Substitutions in a minibinder directed at an Abi family protein

The surface covered by the binder consisted mainly of helical segments of the target and the loop running between them. The loop was rich in alanine, while the helices displayed a mixture of aromatic and charged side chains. The target was an Abi family protein from Bacteroidota, possibly a single domain of it, and its partner was a helical minibinder of 94 residues.

Target sequence: MISRTDFVAIDAEIIKAIDDTLNDLRVANQNDYALFLADGEYRKEYDNAAAGFNPNVIDYRMDRYKDASRLTFLSEFLSTFYAFPSTQQATDDNPQRLHMELMVYSHIWEAKPFLKKLHRLAHLNNGEQYVWDVNIPDMGKHDFIRNDIRKTFEDKGNNLFQIIKNGFHTSLRNAFAHAEYFFDTMNGNKRIILDNYNGEPWELQEITFDDWSKRFVYSALLSYHLLSLTHKHRTELIESTGTDLFQIKQPSKTNGFNFVWIKYTKEYDRFNFEQ

Starting binder sequence: SRKDFSEEELEEMVAELIAGKANPIKVVKKLSEDSVYKMIKILQEAVEKTDDEEKLKFILSVVIALIFDGAATDETMEMLDELMKKVLEKLEAQ

Co-folded model of the target and the binder:
């Protein structure tokens, strides 16, 4: 269970951490800020095309479509179970909600688009160049999350380190992904037991419903606000920067990189390469 | 500006595109939403009928151009995603 008061506090904490990080990036490097908002990404399938398209694209329409679908799902999930119809209202310990949360939790921390965006934000916050081709491993994603994302935020003292630490735990993600858990409500207990499948114990062997609710809320709100605040910062981009044109480094097979211009068109909420 | 083309005009355009005789970006920028839908249908048939690697690469170029520069709807974006997966599957089978 989680109270309305705790939910609102966590919500505000996450909003502030993401907004501060995006604003710091804008002040430090407007061009990298614009490229982050434009979702620059390497698309290997373009290497198969006959027309010789540069595989490093921005604002890919299919990714935008899929991001909008995930945002709608998260918004509807949160508005269903975290409406708090009165002040000081708390969630109940509804087993069906808790089961759905375990599925949503695993989906969030397996989602390559979410992990890529966190990784890019962490490394830009660290003063590094924009990473077009984020290599998310098929195996060992927990080490990628802890070492390449969370540690990178920690090295700069960024509050997103603690938010990720509060949300993500390898044992929870792995136990759910393999259906290796059960709910213990016997004798007034309110906890999730992580089952010792195949005889190897998880590092975390149990979590209370209260502690689970906090971990889930951190994870769901982080995923939700990363998408929602990216959109907010896009709509404010021209006002906040004073320009709709940004010079970025695009990787090039012939020159290592090219300096190219990208333009944001507020009317359509679209980034395009300037021709 | 974008305009409507007849099915016969679109079939000729597709034939030139998959033969590598036209620039896919320039062609797709001319198409209305309705013409994009019709072009996707023609491309779907072309993918079913060919295993030729070079034709499939040109079809892929047209699909990419439609995604990047075409007048897409939610429906045509889904159709383009499915079509791209099909083309890539056939190319990998080479």
């Amino acid at each position: 269970m989680i109270s309305r008061t705790d939910f609102v506090a966590i919500d505000a904490e996450i909003i502030k951490a993401i907004d501060d990080t995006l604003n710091d990036l804008r002040v430090a490097n407007q061009n990298d800020y614009a490229l982050f908002l434009a979702d620059g990404e390497y698309r290997k399938e373009y290497d198969n095309a006959a027309a010789g398209f540069n595989p490093n694209v921005i604002d890919y329409r299919m990714d935008r479509y899929k991001d909008a679908s995930r945002l709608t799902f998260l918004s509807e999930f949160l508005s269903t179970f975290y409406a708090f119809p009165s002040t000081q209202q708390a969630t109940d310990d509804n087993p069906q909600r808790l089961h759905m949360e375990l599925m949503v939790y695993s989906h969030i921390w397996e989602a390559k688009p979410f992990l890529k965006k966190l990784h890019r934000l962490a490394h830009l916050n660290n003063g590094e160049q924009y990473v077009w081709d984020v290599n998310i491993p098929d195996m060992g994603k927990h080490d990628f999350i802890r070492n390449d994302i969370r540690k990178t935020f920690e090295d700069k003292g960024n509050n997103l380190f603690q938010i990720i630490k509060n949300g993500f735990h390898t044992s929870l993600r792995n136990a759910f992904a393999h259906a290796e858990y059960f709910f213990d409500t016997m004798n007034g207990n309110k906890r999730i037991i992580l089952d010792n499948y195949n005889g190897e114990p998880w590092e975390l062997q149990e979590i209370t419903f209260d502690d689970w609710s906090k971990r889930f809320v951190y994870s769901a709100l982080l995923s939700y606000h990363l998408l929602s605040l990216t959109h907010k910062h896009r709509t404010e981009l021209i006002e906040s920067t004073g320009t709709d044109l940004f010079q970025i480094k695009q990787p090039s097979k012939t020159n290592g990189f090219n300096f190219v211009w990208i333009k944001y068109t507020k009317e359509y909420d679209r980034f395009n390469f300037e021709q | 500006s974008r305009k409507d083309f007849s099915e016969e005009e679109l079939e000729e355009m597709v034939a030139e595109l998959i033969a590598g005789k036209a620039n896919p970006i320039k062609v797709v920028k001319k198409l209305s939403e309705d013409s994009v839908y019709k072009m996707i249908k023609i491309l779907q048939e072309a993918v079913e009928k060919t295993d030729d690697e070079e034709k499939l690469k040109f079809i892929l170029s047209v699909v990419i151009a439609l995604i990047f520069d075409g007048a897409a709807t939610d429906e045509t974006m889904e159709m383009l995603d499915e079509l791209m997966k099909k083309v890539l599957e056939k190319l990998e089978a080479q």

All structures and binding outcomes described here were computed, and none was measured. Each design carried one substitution in the template, meaning the best binder so far, which at first was the starting sequence.

The first design changed isoleucine 64 to tryptophan, in the binder's fourth helix, and predicted binding decreased. Neither this design nor the starting binder could be placed reliably on the target, so the contacts offered no explanation. Ile64 was kept.

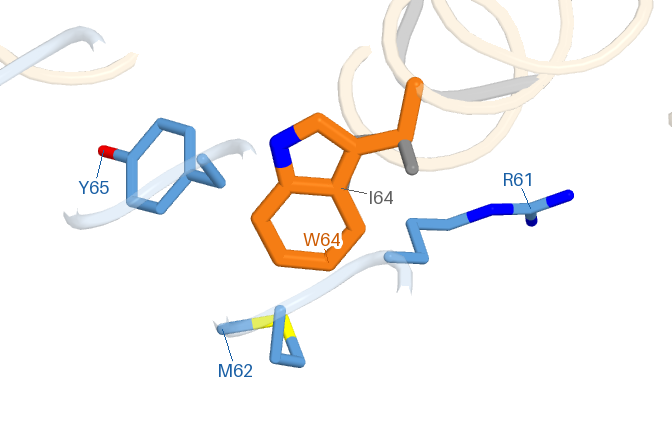
Isoleucine 64 (gray) to tryptophan (orange), with the old binder laid onto the new pose and target Arg61, Met62 and Tyr65 in blue. These views use one predicted model apiece and draw its polar contacts as dashes; a bond that most other predictions lack is treated as absent in the text.

With alanine 72 changed to leucine, in the loop between the fourth and fifth helices, the design was predicted to bind better than the template. The binder now took up a well-defined position, with Leu72 lying against target Arg61. Arginine has a hydrocarbon stem beneath its charged tip, and leucine probably covered more of it than alanine could. This design became the template.

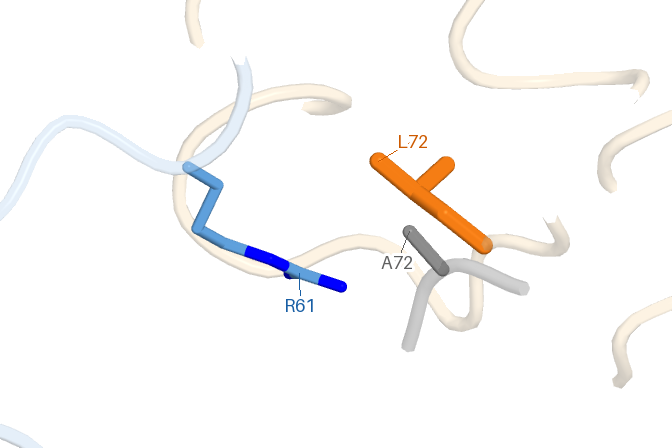
Alanine 72 to leucine, beside target Arg61.

Changing glutamate 78 to methionine, in the fifth helix, weakened the modelled association. Glu78 had both rested against target Tyr65 and formed a hydrogen bond with it. Methionine kept the packing and also reached target Met62, but the hydrogen bond disappeared, as did the contact between binder Asp74 and the same tyrosine. The added nonpolar contact apparently did not repay these losses, and Glu78 stayed.

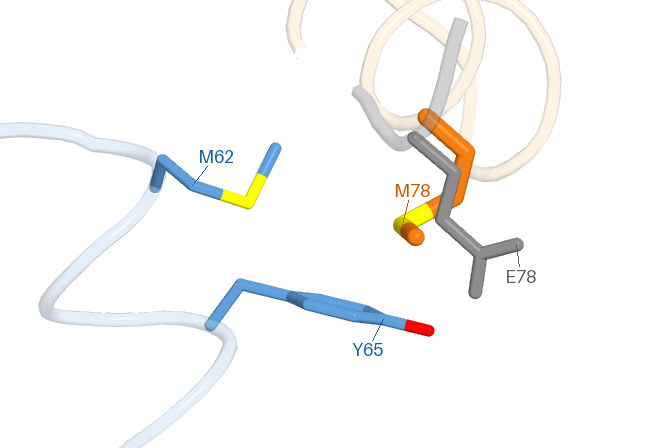
Glutamate 78 to methionine, with target Met62 and Tyr65.

Once phenylalanine 68 was changed to glutamate, near the end of the fourth helix, the predicted interaction strengthened. Phe68 had lain against target Tyr46 and Val57, with its backbone hydrogen-bonded to target Arg61. Glu68 exchanged these contacts for a hydrogen bond to Tyr46. A carboxylate is a good acceptor for a tyrosine hydroxyl, and that pairing may have suited the site better than a bulky ring. Glu68 was carried forward with Leu72.

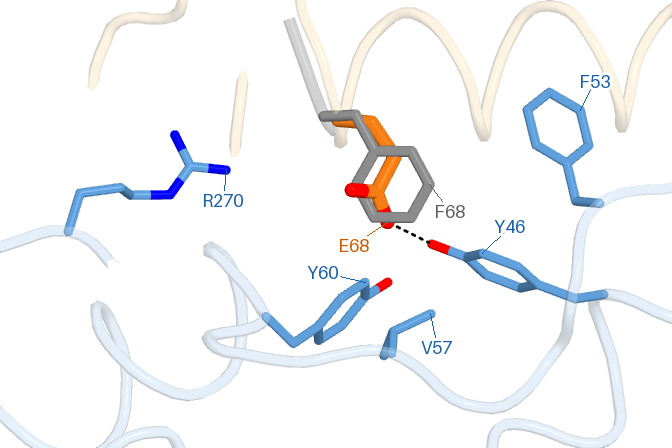
Phenylalanine 68 to glutamate, among target Tyr46, Phe53, Val57, Tyr60 and Arg270.

The neighbouring substitution, isoleucine 67 to aspartate, was predicted to disfavor binding. Both residues touched target Tyr60 and made a backbone hydrogen bond to target Arg61, so the contacts alone did not explain the decline. Plausibly, a short, charged side chain covered the aromatic ring less well and was costly to withdraw from water. The template retained Ile67.

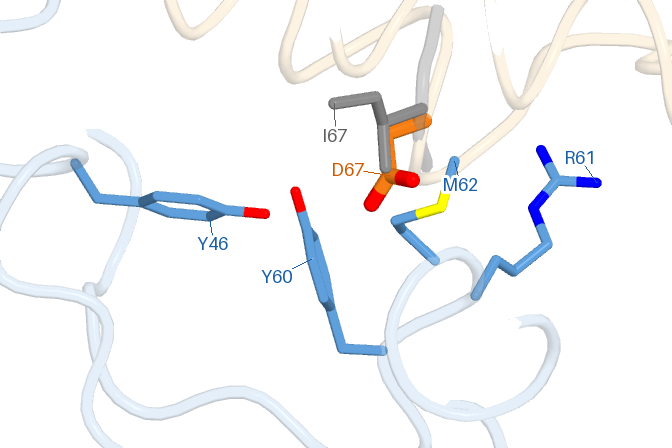
Isoleucine 67 to aspartate, with target Tyr46, Tyr60, Arg61 and Met62.

After glycine 70 was changed to alanine, in the loop following the fourth helix, computed binding was better than that of the template. The backbone at this position formed a hydrogen bond to target Arg61 both before and after, and no new contact accounted for the gain. Alanine is less flexible than glycine and may have steadied the loop in a suitable shape. Ala70 joined Glu68 and Leu72 in the template.

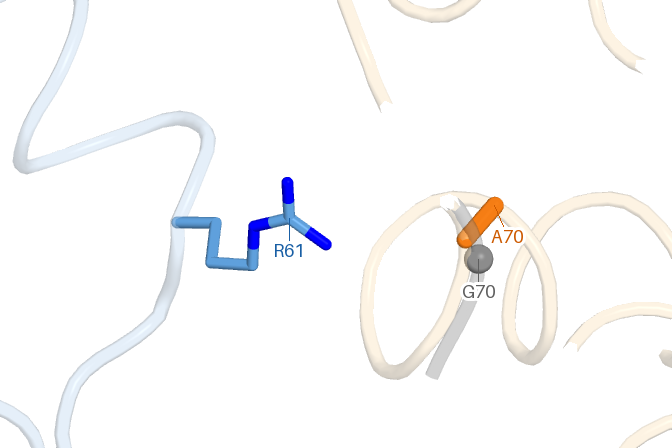
Glycine 70 to alanine, beside target Arg61.

Changing methionine 77 to asparagine, in the fifth helix, brought a large decrease in predicted binding. Met77 had nestled among target Arg61, Met62 and Tyr65. The shorter, polar asparagine no longer reached the tyrosine, and farther along the helix binder Met84 lost contact with target Glu45. A long nonpolar side chain seemed necessary to fill this space and perhaps to seat the whole helix. Met77 was kept.

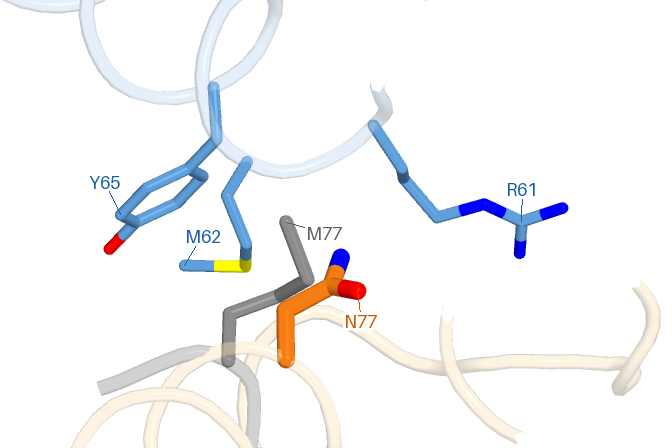
Methionine 77 to asparagine, with target Arg61, Met62 and Tyr65.

With aspartate 74 changed to alanine, early in the fifth helix, the design was expected to bind about as well as the template. Either side chain lay against target Tyr65, which suggested that the carboxylate added little to this contact. The substitution was not adopted.

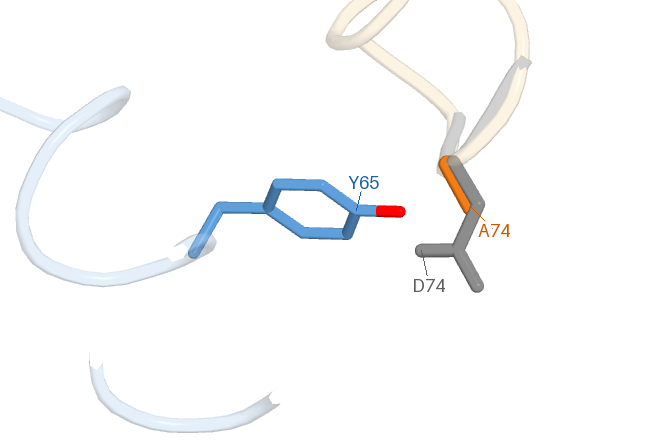
Aspartate 74 to alanine, beside target Tyr65.

Changing aspartate 69 to glutamate, at the end of the fourth helix, left the modelled association essentially unaltered. Both acids only grazed target Arg61. Although opposite charges lay near each other, the extra methylene group produced no salt bridge, and Asp69 remained.

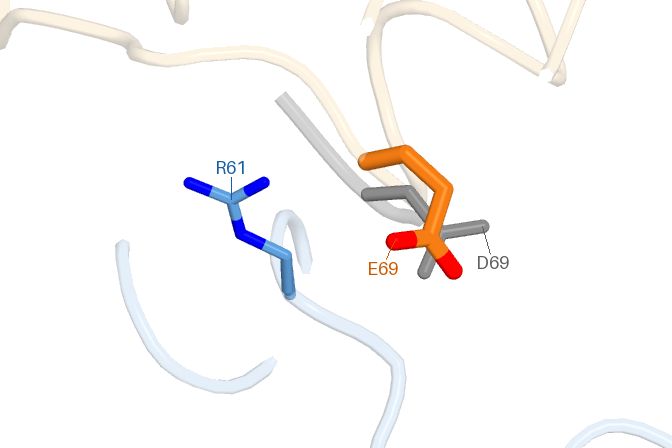
Aspartate 69 to glutamate, beside target Arg61.

When methionine 84 was changed to tyrosine, in the fifth helix, the predicted interaction weakened. Met84 had leaned on target Glu45, and tyrosine preserved that contact while adding a hydrogen bond to the same residue. The rigid ring may have fitted less comfortably than flexible methionine, and a new hydrogen bond need not help when both partners must give up water to form it. Met84 stayed.

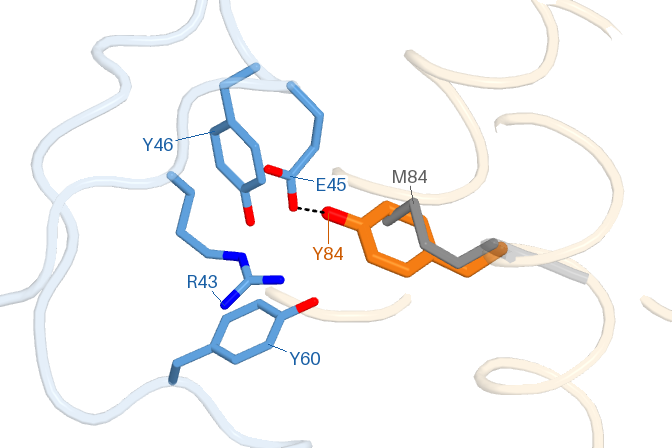
Methionine 84 to tyrosine, with target Arg43, Glu45, Tyr46 and Tyr60.

Changing serine 61 to methionine, in the binder's fourth helix, was computed to disfavor the interaction. The serine had formed hydrogen bonds to the backbone of target Ala50 and Ala51. Methionine replaced these with nonpolar contacts to target Ala51 and Phe53. A small hydroxyl-bearing residue appeared to be the better match for the exposed peptide groups of this loop, and Ser61 was retained.

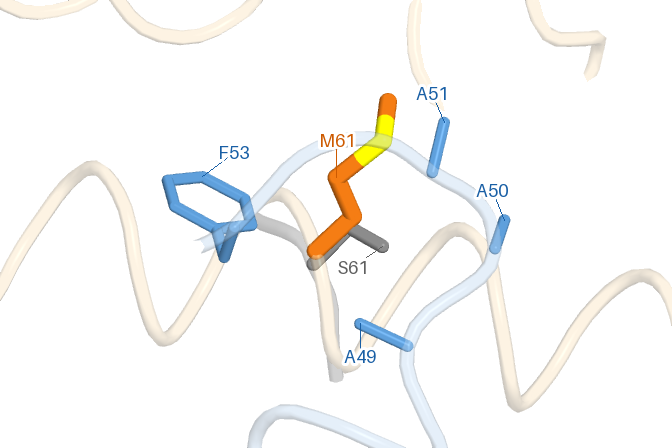
Serine 61 to methionine, with target Ala49, Ala50, Ala51 and Phe53.

After leucine 60 was changed to glutamine, also in the fourth helix, predicted binding was far worse than that of the template. Leu60 had fitted against target Asn48 and Ala49. Glutamine still touched Ala49 and gained a hydrogen bond to the backbone of target Glu45, but it left Asn48. The main-chain hydrogen bond between binder Lys57 and target Ala50 also vanished, as did that from the backbone of binder Glu68 to target Arg270. Such scattered losses suggested that the helix had shifted. Leu60 was kept.

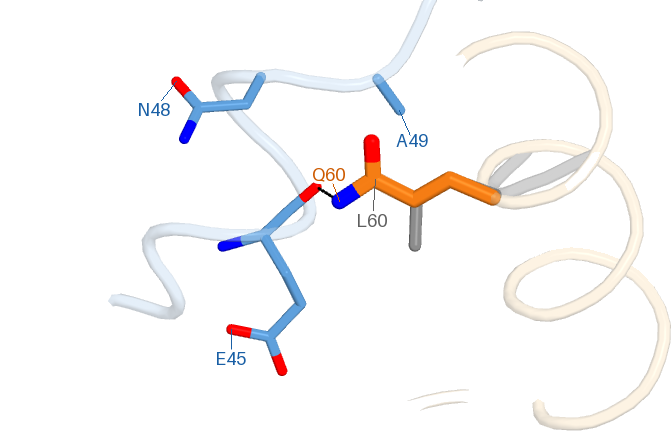
Leucine 60 to glutamine, with target Glu45, Asn48 and Ala49.

Changing phenylalanine 58 to lysine, in the same helix, caused a large decrease in computed binding. Both side chains touched target Ala50, so the contacts did not reveal the cause. A charge may have been poorly tolerated beside the nonpolar alanine, or the ring may have supported the binder's own fold. The template kept Phe58.

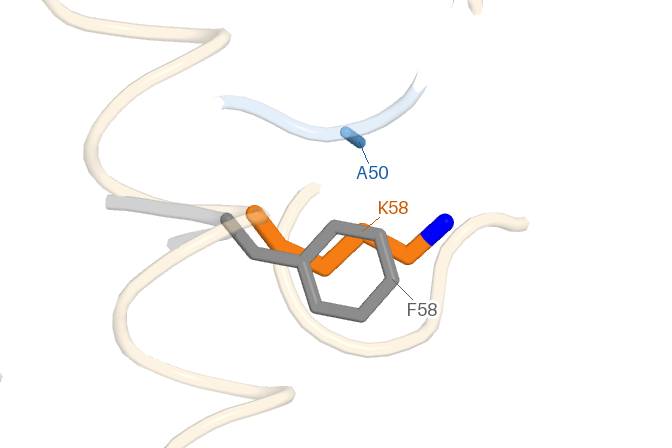
Phenylalanine 58 to lysine, beside target Ala50.

With methionine 84 changed to glutamine, the design was predicted to bind worse than the template. Packing against target Glu45 gave way to glancing contacts with that residue and with target Arg43 and Tyr60. Taken with the tyrosine result, this suggested that the position preferred a side chain that was both flexible and nonpolar. Met84 again stayed.

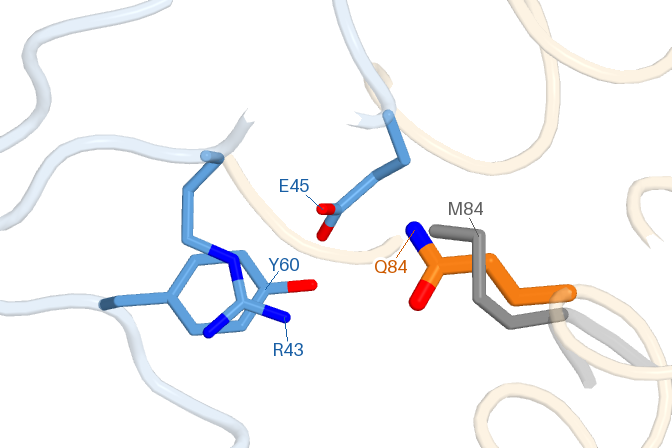
Methionine 84 to glutamine, with target Arg43, Glu45 and Tyr60.

Changing isoleucine 64 to leucine weakened the modelled association. In the template, Ile64 sat against target Tyr46 and Phe53. Leucine kept both contacts and also reached target Glu45, while binder Met84 lost its hold on that glutamate. Because the side chains are isomers, shape was the likely cause. A close fit for isoleucine would also agree with the earlier tryptophan result, although that structure was uncertain. Ile64 was retained.

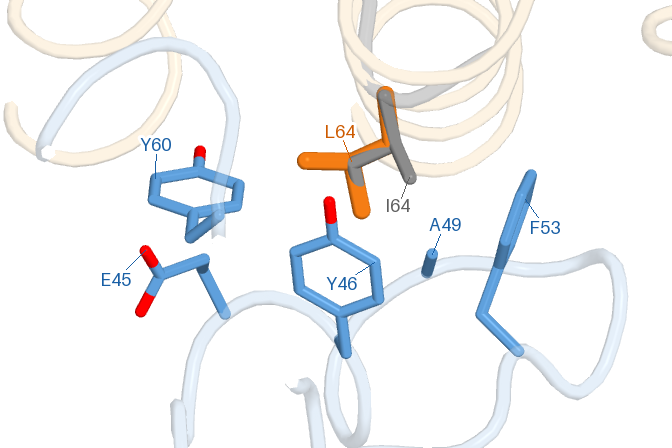
Isoleucine 64 to leucine, among target Glu45, Tyr46, Ala49, Phe53 and Tyr60.

Once aspartate 81 was changed to serine, in the fifth helix, the predicted interaction weakened. Asp81 had touched target Met62 and formed a salt bridge with target Lys66. Serine preserved the contact with methionine but had no charge to offer the lysine, which probably explained the decline. Asp81 remained.

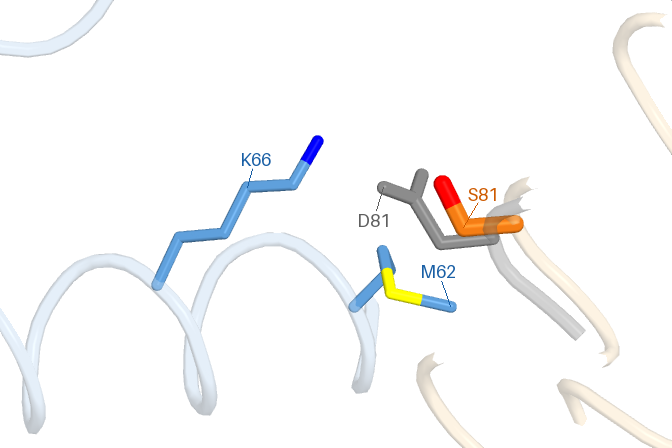
Aspartate 81 to serine, with target Met62 and Lys66.

Changing isoleucine 67 to glutamate was expected to disfavor binding. Glutamate kept the packing against target Tyr60 and the backbone hydrogen bond to target Arg61. It added a hydrogen bond to Tyr60, and the backbone of binder Leu66 gained one to Arg61. However, binder Glu68 lost its backbone bond to target Arg270, and binder Met84 parted from target Glu45. Since aspartate had also fared worse here, the site seemed to suit a nonpolar residue better than an acid of either length. Ile67 was kept.

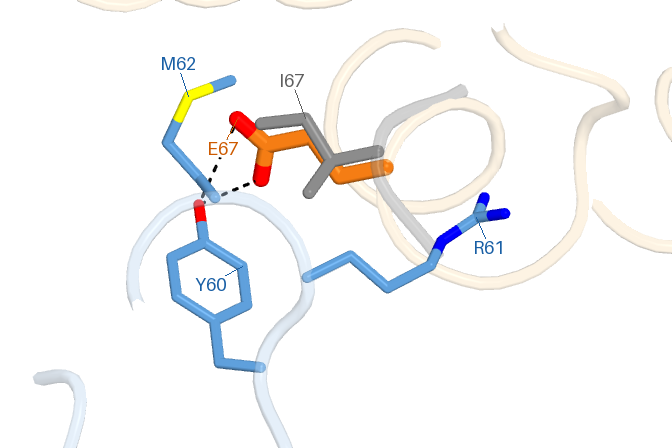
Isoleucine 67 to glutamate, with target Tyr60, Arg61 and Met62.

The best design overall combined phenylalanine 68 to glutamate, glycine 70 to alanine and alanine 72 to leucine. It was predicted to bind far better than the starting binder, and its interface was modelled with confidence.

Final binder sequence: SRKDFSEEELEEMVAELIAGKANPIKVVKKLSEDSVYKMIKILQEAVEKTDDEEKLKFILSVVIALIEDAALTDETMEMLDELMKKVLEKLEAQ

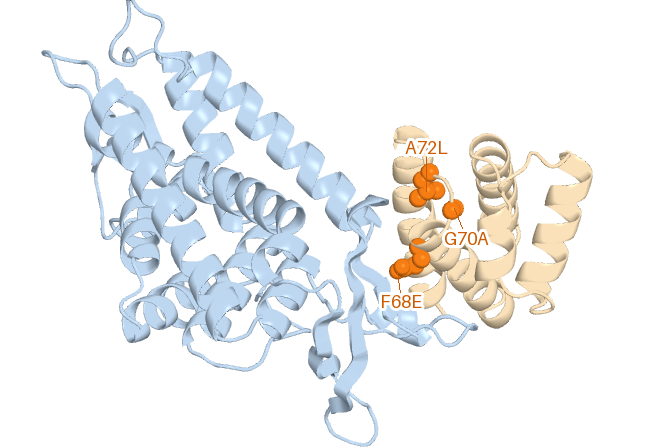
The whole final complex, with the target in pale blue, the binder in pale orange and the substituted side chains Glu68, Ala70 and Leu72 as orange spheres.

Against this target, the predictions favored an interface carried by the binder's fourth and fifth helices and the loop between them. On the fourth helix, they favored nonpolar Phe58 and Leu60 against the target loop from Asn48 to Ala50, and a small hydrogen-bonding residue, Ser61, facing the backbone of target Ala50 and Ala51. Isoleucines at binder positions 64 and 67 suited the aromatic surface of target Tyr46, Phe53 and Tyr60, and an acceptor, Glu68, suited the hydroxyl of Tyr46. Around target Arg61, the preferred binder loop carried alanine at 70 and the larger, nonpolar leucine at 72. On the fifth helix, the predictions favored flexible nonpolar methionines at 77 and 84, with acids at 78 and 81 to meet target Tyr65 and Lys66 respectively. Binder positions 69 and 74 tolerated the substitutions tried.

The changes most to be avoided were polar or charged replacements at binder positions 58, 60 and 77, which gave the largest predicted losses. The predictions also went against acids at 67, leucine or tryptophan at 64, tyrosine or glutamine at 84, and removal of the polar pairings at 61, 78 and 81. An added hydrogen bond was no assurance of better predicted binding, particularly when contacts elsewhere in the interface were lost.